Engineer: The target is LYR motif-containing protein 2 from Mycena.
Target sequence: MVLTLRHFILKQQVFNLYRYAIRNTRAIHDPLTRKETIMWIRAEFERNRHLTDLALIEDKLKMGRRELKQVLPTASSSSHSH
Starting antibody, heavy then light variable domain: VH: EVKLLESGPGLVQPSQTLSLTCTVSGFPLTSLIASWVRQPPGKGLEWIAAIWFLGNEYYNSALKSRLSINRDTSKSQVFLKMNSLQTEDTAIYFCTRRLINSNGYYWGPGTMVTVSS VL: DIQMTQSPPSLSASLGDKVTITCQASQDIDFFLAWYQQKPGKAPRQLIRYISRLMLGTPSRFSGSGSGRDFSFSISNVASEDIASYYCLQYFPTWTFGAGTKLEIK

Co-folded model of the target and the binder:
């Protein structure tokens, strides 16, 4: 399958969202809770890694940006990534 | 305080489709994971399905062919559909959810579903 | 799928006894092991997370231990309020409950 520039741009946005989520686990004090949370985030993003449908990727990015902004306690006030 | 509430039909007939709703109040719409667990009377706990924050669905492999989990995040709702009901699907059905930064799960009180002809 | 083999299926104990329940996983499950208590007509209550860490409000007479595939849960000084069913749970990435153990007082 030939990947387009659009595919590359969306894949980069997915990676940026992943890094945002991982970075914001720094607010979690307990080391085991943080490790578990990182594993949940990693597993969720890995499950979507094979997607090539641009509309589905965009929908999941939109949902992921909204959901992570609402649940990450220290990033919600200082981060506006969507 | 976060509260979960399951709602469903109570009594259904064999071969029909079960539809359950879990509604949450008292926290943001987003959960890291939302799950369904059932318990037949006098029996153990059995995990059924889960939906994660990016919408990926996970199912108990023994039940997967009959199950669908969905959500409406704008209404804080998670749904379970189970096709081709039989009497052994009689159980209390629990909704449970975890926030991304929490140590534990919130549980609803459960809703009884009786499958009887 | 990961399987959880819990034993025994039932226990009969006297007040003040120590009881032990075991769970064996079909593969290494890291620290993703929890213990639940359930009284009749109630939702399950999580007592222990991460193998051995007590949840807030869990009495110190409850304990968990183990690693890899083999896990134990103990109640020291069994009291009448401990009459319940107990379940181990493996919870990452999907859930598998043990079959449960009913605890009764003689």
């Amino acid at each position: 399958m030939v990947l387009t520039l659009r595919h590359f741009i969306l894949k980069q946005q997915v990676f940026n969202l992943y890094r945002y989520a991982i970075r914001n686990t720094r607010a979690i004090h307990d080391p085991l809770t943080r490790k578990e949370t990182i594993m949940w985030i990693r597993a969720e993003f890995e499950r979507n890694r094979h997607l090539t449908d641009l509309a589905l990727i965009e929908d999941k990015l939109k949902m992921g940006r909204r959901e992570l902004k609402q649940v990450l306690p220290t990033a919600s006030s200082s981060s506006h990534s969507h | 305080e976060v509260k979960l509430l399951e709602s469903g039909p109570g009594l259904v007939q064999p071969s029909q489709t079960l539809s359950l709703t879990c509604t949450v109040s008292g926290f943001p719409l987003t959960s890291l994971i939302a799950s369904w667990v059932r318990q037949p009377p006098g029996k153990g706990l059995e995990w059924i399905a889960a939906i994660w924050f990016l919408g990926n669905e996970y199912y108990n492999s023994a039940l997967k062919s009959r199950l669908s989990i969905n959500r409406d995040t704008s209404k804080s709702q998670v749904f379970l559909k189970m096709n081709s009901l039989q009497t052994e699907d009689t159980a209390i059905y629990f909704c449970t959810r975890r926030l991304i930064n929490s140590n534990g799960y919130y549980w609803g009180p459960g809703t009884m579903v009786t499958v009887s002809s | 799928d990961i399987q959880m083999t819990q034993s025994p299926p039932s226990l009969s104990a006297s007040l003040g006894d120590k009881v032990t329940i075991t769970c064996q996983a079909s593969q290494d499950i890291d620290f993703f092991l929890a213990w639940y208590q359930q009284k009749p007509g109630k939702a399950p209550r999580q007592l222990i997370r991460y193998i051995s860490r007590l949840m807030l409000g869990t009495p110190s007479r409850f304990s968990g231990s183990g690693s890899g595939r083999d896990f134990s849960f103990s109640i020291s000084n069994v009291a009448s309020e401990d009459i319940a069913s107990y379940y181990c749970l493996q919870y990452f990435p999907t859930w598998t409950f043990g079959a449960g153990t009913k605890l009764e007082i003689k």
Every structure, and every effect on binding discussed here, comes from computation and not from a laboratory measurement. Residue numbers simply count along each chain. The first step pairs heavy R98F, in CDR-H3, with light R53H, in CDR-L2. How does it fare?

Analyst: The pair ranks better than the starting design and becomes the incumbent. Heavy R98 had a salt bridge with target E36 and packed on target W40; F98 gives up the charge pairing and packs on T33 and W40. Light R53 loses its salt bridge with target D30, though H53 still rests on L32. An aromatic ring probably suits W40 well enough to offset the lost charge, but the two replacements came together, so neither can claim the gain.

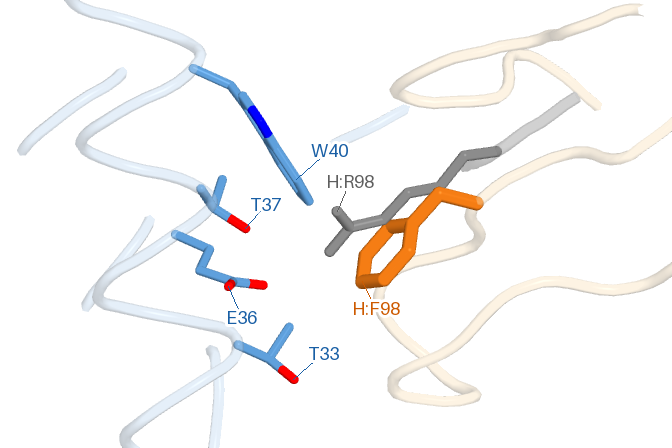
Heavy R98F near target T33, E36, T37 and W40, with the old side chain gray, the new one orange and the target's residues blue. Each close-up shows one of several predicted models, with close polar atoms joined by dashes; a bond that most other predictions lack is treated as absent in the text.

Engineer: Next, two leucines shrink: heavy L32T in CDR-H1 and heavy L54A in CDR-H2.

Analyst: This double replacement is predicted to destabilize the complex by a large margin, so both leucines stay. L32 packed on target T37, W40 and V71. L54 lay against E44, F45, G64 and L68, with its backbone hydrogen-bonded to E44. The model settles on no reliable placement for T32 or A54. Lost greasy surface is the likely cause, though the shares of the two sites are unknown.

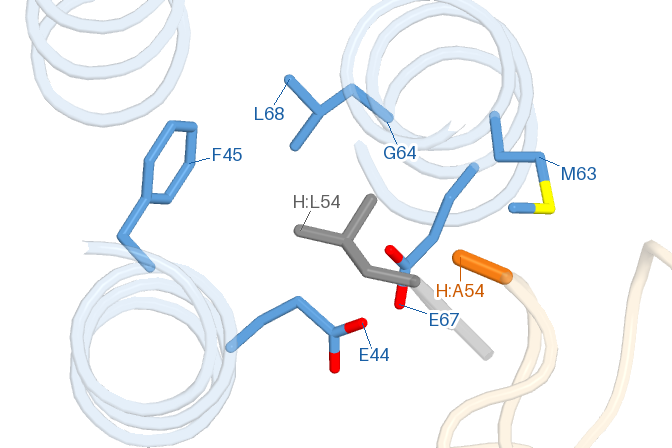
Heavy L54A near target E44, F45, M63, G64, E67 and L68.

Engineer: What about heavy T30H alone, in CDR-H1?

Analyst: It is a better predicted binder, and H30 joins the incumbent. T30 hydrogen-bonded to target E67 and Q70 and packed on V71. H30 shows neither hydrogen bond in this model, but packs on both Q70 and V71. The larger ring may simply cover more of the target; the contact list doesn't settle it.

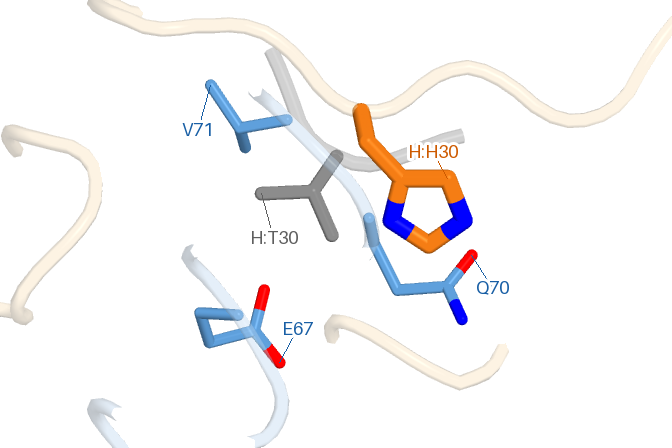
Heavy T30H near target E67, Q70 and V71.

Engineer: Now heavy Y58W in CDR-H2, together with heavy Y105R in CDR-H3.

Analyst: The variant ranks worse and is dropped. W58 still packs on target R47, as Y58 did. Y105 only grazed W40, and R105 holds no steady contact at all. Elsewhere, H30 loses V71, F98 loses W40 and I100 loses L72. Those losses fit the poorer rank, but don't show which replacement is to blame.

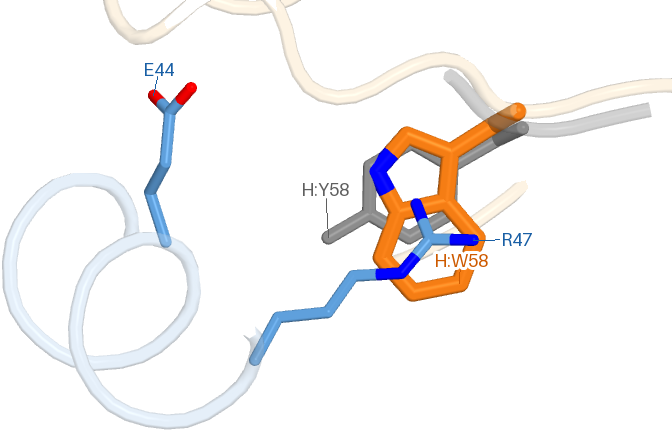
Heavy Y58W near target E44 and R47.

Engineer: And a tiny change in CDR-H2, heavy G55A?

Analyst: There is essentially no predicted difference, so G55 remains. Both residues touch target E44 and M63 only lightly. The backbone hydrogen bond from neighbouring F53 to E44 disappears, without visible cost. One added methyl group seems to be tolerated here.

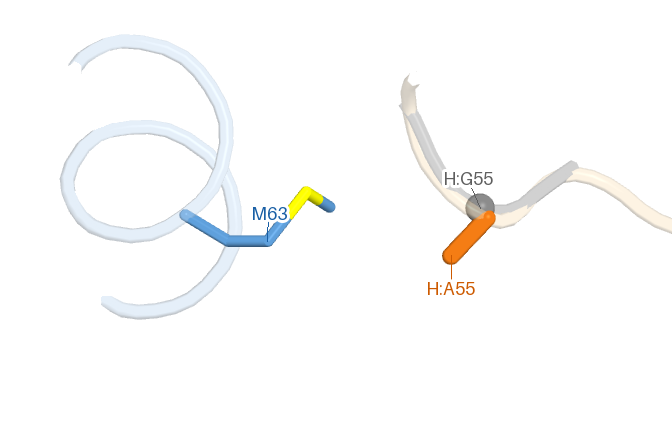
Heavy G55A near target M63.

Engineer: Two acids next: heavy F98E in CDR-H3 and light Y50E in CDR-L2.

Analyst: Together they make a far poorer predicted binder, and the incumbent stands. F98 packed on target T33 and W40; light Y50 packed on L32 and K35 and hydrogen-bonded to K35. Neither glutamate finds a dependable position. Swapping aromatic rings for charge beside W40 and L32 is a plausible reason, even with K35 nearby, but the two effects can't be separated.

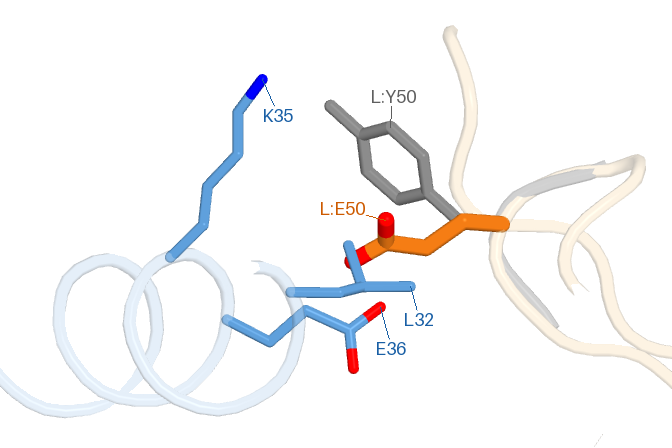
Light Y50E laid onto the earlier design's pose, near target L32, K35 and E36.

Engineer: How does heavy L54R do, combined with heavy Y105I?

Analyst: Far worse; neither is kept. R54 actually gains hydrogen bonds to K60, from its backbone and its side chain, and keeps its backbone bond to E44. It loses packing on G64 and L68, while I105 has no steady contact. H30 also drops Q70 and V71. A charged chain probably suits this greasy spot poorly, though Y105I may share the blame.

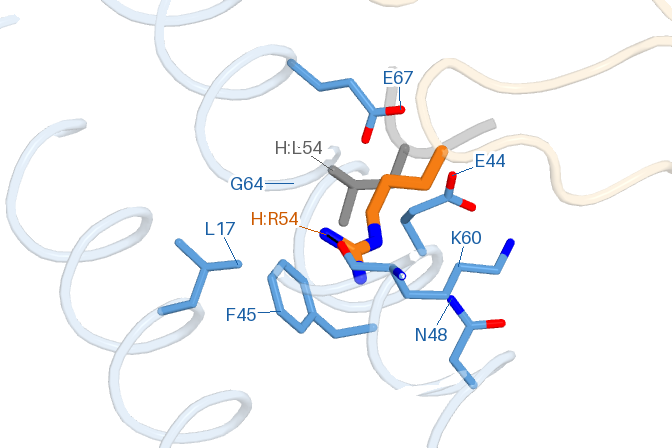
Heavy L54R near target L17, E44, F45, N48, K60, G64 and E67.

Engineer: Then heavy F53H in CDR-H2 with heavy N103Y in CDR-H3.

Analyst: The pair is predicted to destabilize the complex strongly, and the incumbent is unchanged. F53 packed on target W40, I41, E44 and L68 and made a backbone hydrogen bond to E44; H53 reaches only L68 and V71. Y103 keeps D30 but loses N103's hydrogen bond to T33. The smaller, more polar ring likely fills the greasy surface less well, but the pairing leaves the cause shared.

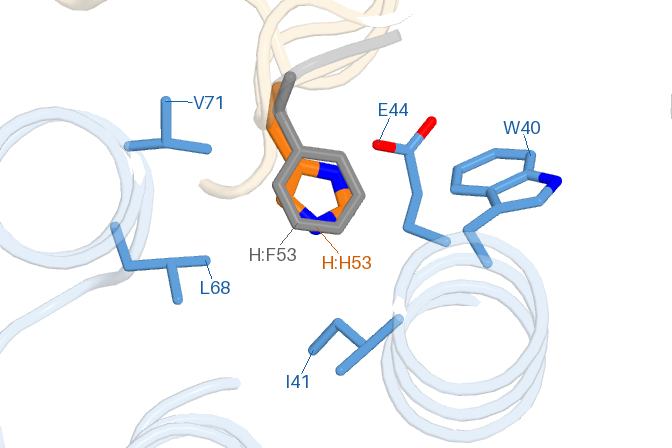
Heavy F53H near target W40, I41, E44, L68 and V71.

Engineer: On the light chain, R49Y, a framework position?

Analyst: That single replacement ranks far worse, so R49 is retained. R49 forms salt bridges with target D30 and E36, hydrogen-bonds to T33 and packs on L32. Y49 keeps only the L32 packing. The natural inference is charge: tyrosine is neutral and cannot pair with the two acids.

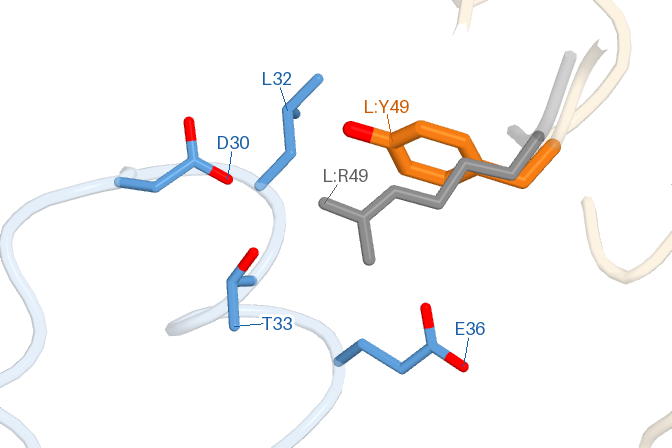
Light R49Y near target D30, L32, T33 and E36.

Engineer: Heavy Y105M, this time with nothing else changed?

Analyst: It is a poorer predicted binder, and Y105 stays. Y105 merely grazes target W40, and M105 makes no steady contact. Further away, H30 loses V71, L32 loses T37 and F98 loses T33, while light F31 and Y50 gain contacts. Direct contacts explain little; the tyrosine may matter by supporting its neighbours.

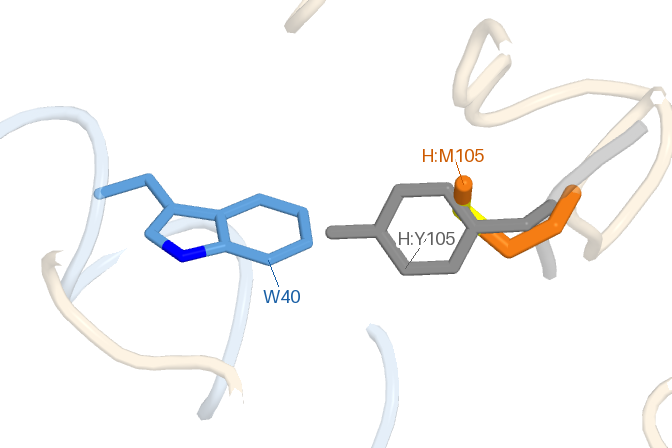
Heavy Y105M near target W40.

Engineer: Heavy G55A again, now alongside heavy Y58Q?

Analyst: This combination ranks better, and both replacements enter the incumbent. A55 packs on target M63, and Q58 barely meets R47, where Y58 had packed. W52 now packs on R47, F53 on F45, and the backbone of L54 bonds to K60; F53 and L32 both lose W40. Since G55A alone made no difference, the gain points to Y58Q or to the combination. A slimmer side chain at 58 may give W52 room at R47.

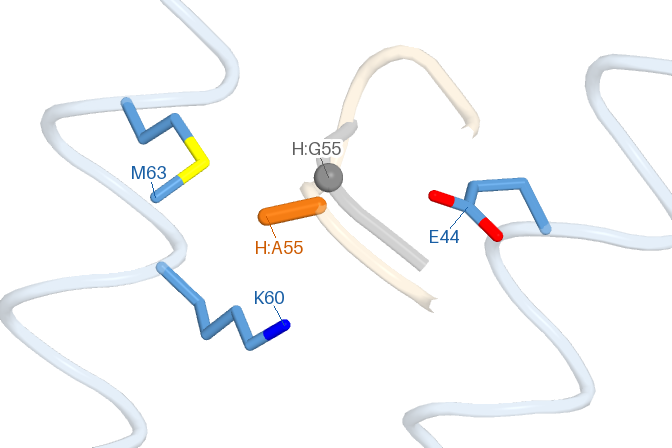
Heavy G55A near target E44, K60 and M63.

Engineer: Heavy I100F in CDR-H3: does a bigger side chain help?

Analyst: No, it ranks worse, and I100 is kept. I100 packs on target I28 and T37; F100 keeps both and adds N24, T25, L72 and P73. Meanwhile L32 loses T37, A55 loses M63 and N103 loses D30. The bulk of the ring may disturb those neighbours, so more local contact need not mean a better predicted complex.

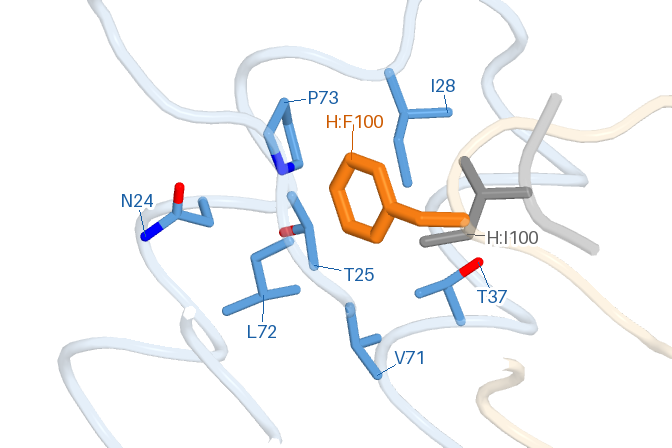
Heavy I100F near target N24, T25, I28, T37, V71, L72 and P73.

Engineer: In CDR-H2, heavy N56Q keeps the same amide group. Outcome?

Analyst: It is predicted to destabilize the complex badly, so N56 stays. Its side chain hydrogen-bonds to target E44 and N48, and Q56 loses both bonds. The backbone bond to E44 and the packing on E44 and R47 survive. Glutamine is one carbon longer, which probably misplaces the amide.

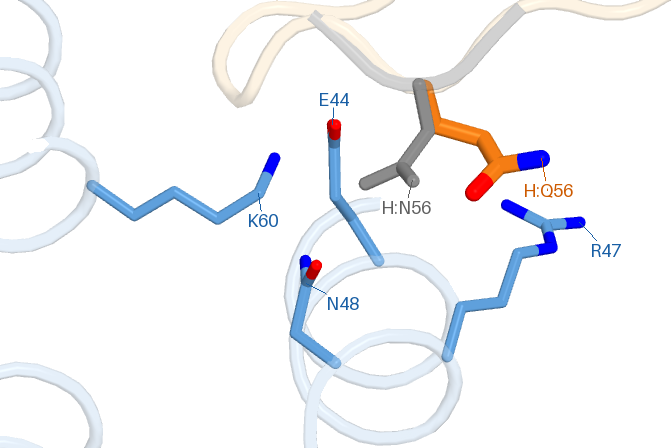
Heavy N56Q near target E44, R47, N48 and K60.

Engineer: And heavy L54Q by itself?

Analyst: A far poorer predicted binder; L54 holds its place. Q54 keeps the backbone bonds to target E44 and K60, and its side chain adds hydrogen bonds to N48 and the K60 backbone. It loses packing on F45. New polar contacts apparently don't repay the loss of a greasy side chain here.

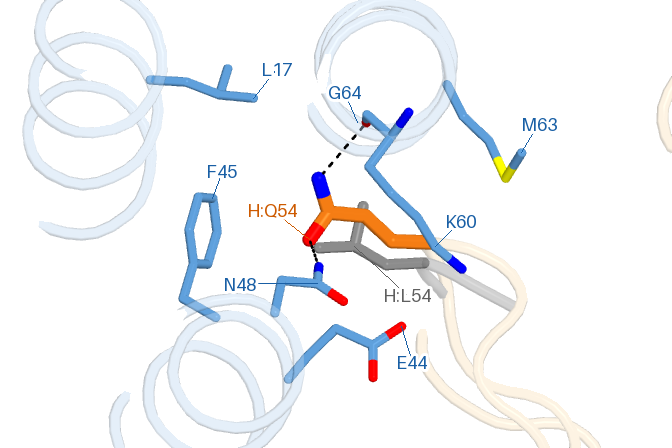
Heavy L54Q near target L17, E44, F45, N48, K60, M63 and G64.

Engineer: Heavy F53W plus heavy N56S?

Analyst: The result is level with the incumbent, which is left as it is. W53 keeps F53's packing on target I41, E44, F45 and L68, adds G64 and E67, and hydrogen-bonds to the W40 backbone. S56 keeps a side-chain bond to E44 but loses N48 and the packing on R47. A gain at 53 may be cancelling a loss at 56, but the pair can't prove it.

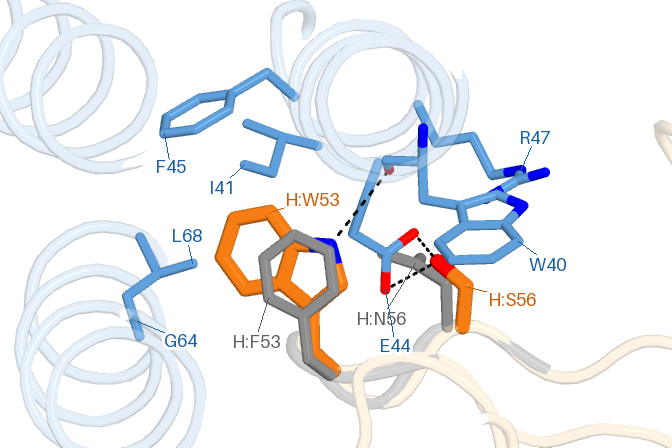
Heavy F53W and N56S near target W40, I41, E44, F45, R47, G64 and L68.

Engineer: Now heavy A55M in CDR-H2 with heavy N103K in CDR-H3.

Analyst: The two rank far worse together and are rejected. M55 still packs on target M63 and gains a backbone hydrogen bond to E44. K103, however, has no steady contact, where N103 packed on D30 and T33 and hydrogen-bonded to T33. That loss is a likely contributor, but the bulkier methionine can't be cleared.

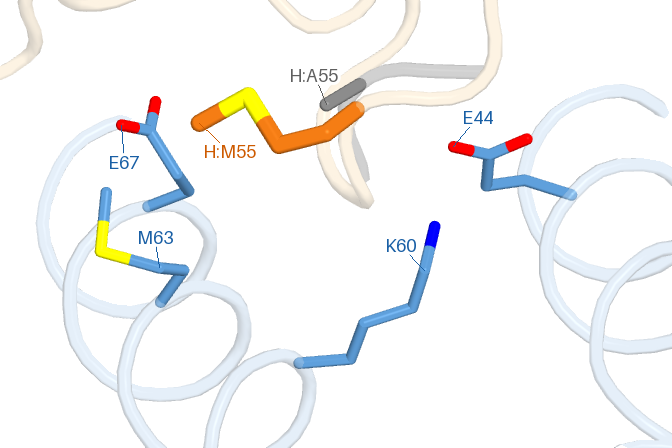
Heavy A55M near target E44, K60, M63 and E67.

Engineer: Heavy W52G with heavy N56S, both in CDR-H2?

Analyst: This one ranks worse, and the incumbent survives. W52 packs on target W40, A43, E44 and R47; G52 barely reaches E44. S56 keeps its backbone bond to E44 and packing on R47, but loses the side-chain bonds to E44 and N48. Removing the large aromatic side chain is a reasonable explanation, with an unknown share from S56.

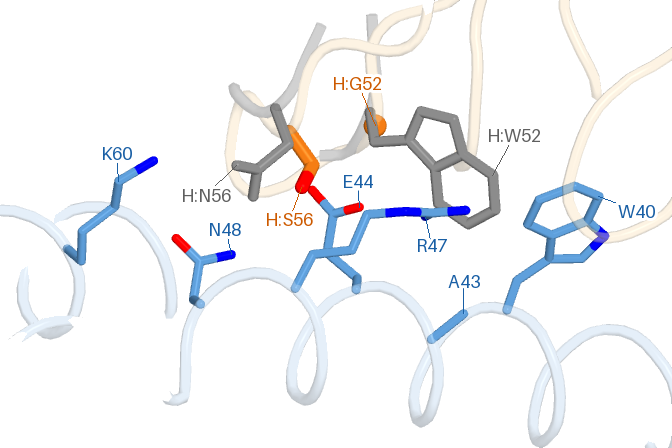
Heavy W52G and N56S near target W40, A43, E44, R47, N48 and K60.

Engineer: Which design is best overall?

Analyst: The one carrying heavy T30H, G55A, Y58Q and R98F with light R53H. It ranks far better than the start, and its modelled interface is confident.
Final antibody, heavy then light variable domain: VH: EVKLLESGPGLVQPSQTLSLTCTVSGFPLHSLIASWVRQPPGKGLEWIAAIWFLANEQYNSALKSRLSINRDTSKSQVFLKMNSLQTEDTAIYFCTRFLINSNGYYWGPGTMVTVSS VL: DIQMTQSPPSLSASLGDKVTITCQASQDIDFFLAWYQQKPGKAPRQLIRYISHLMLGTPSRFSGSGSGRDFSFSISNVASEDIASYYCLQYFPTWTFGAGTKLEIK

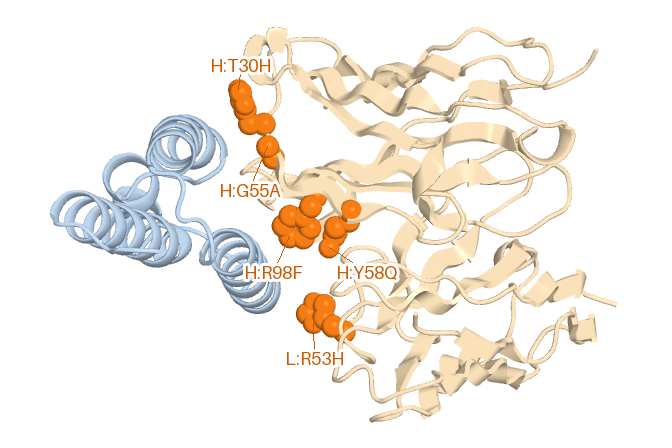
The whole final complex, target pale blue and binder pale orange, with side chains that differ from the start as orange spheres.

Engineer: So what does this target want from a binder?

Analyst: The predictions favor a greasy, aromatic heavy-chain surface against target W40, E44, F45 and L68, bordered by a few exact polar contacts. Heavy 54 has the clearest lesson: keep leucine, since glutamine alone fails badly, and alanine and arginine fail in pairs. At 53, a large aromatic looks suitable: tryptophan holds level and histidine does badly, both in company. W52 and L32 also look worth keeping, on paired evidence only.

Heavy 56 favors asparagine over the longer glutamine; serine's effect remains unclear. At 98, phenylalanine appears in the better pair and glutamate in a much worse one, so an aromatic is the safer choice. Histidine suits 30, isoleucine beats phenylalanine at 100, and Y105 deserves to stay despite its faint contact. Small residues are fine at 55, glutamine seems welcome at 58, and N103 is best left alone.

On the light chain, R49 should keep its positive charge opposite target D30 and E36. Y50 looks better than an acid, and H53 is acceptable within its winning pair. Above all, the predictions advise against putting charged or polar side chains into the greasy patch, even when they promise new hydrogen bonds, and against adding bulk just to gain contacts.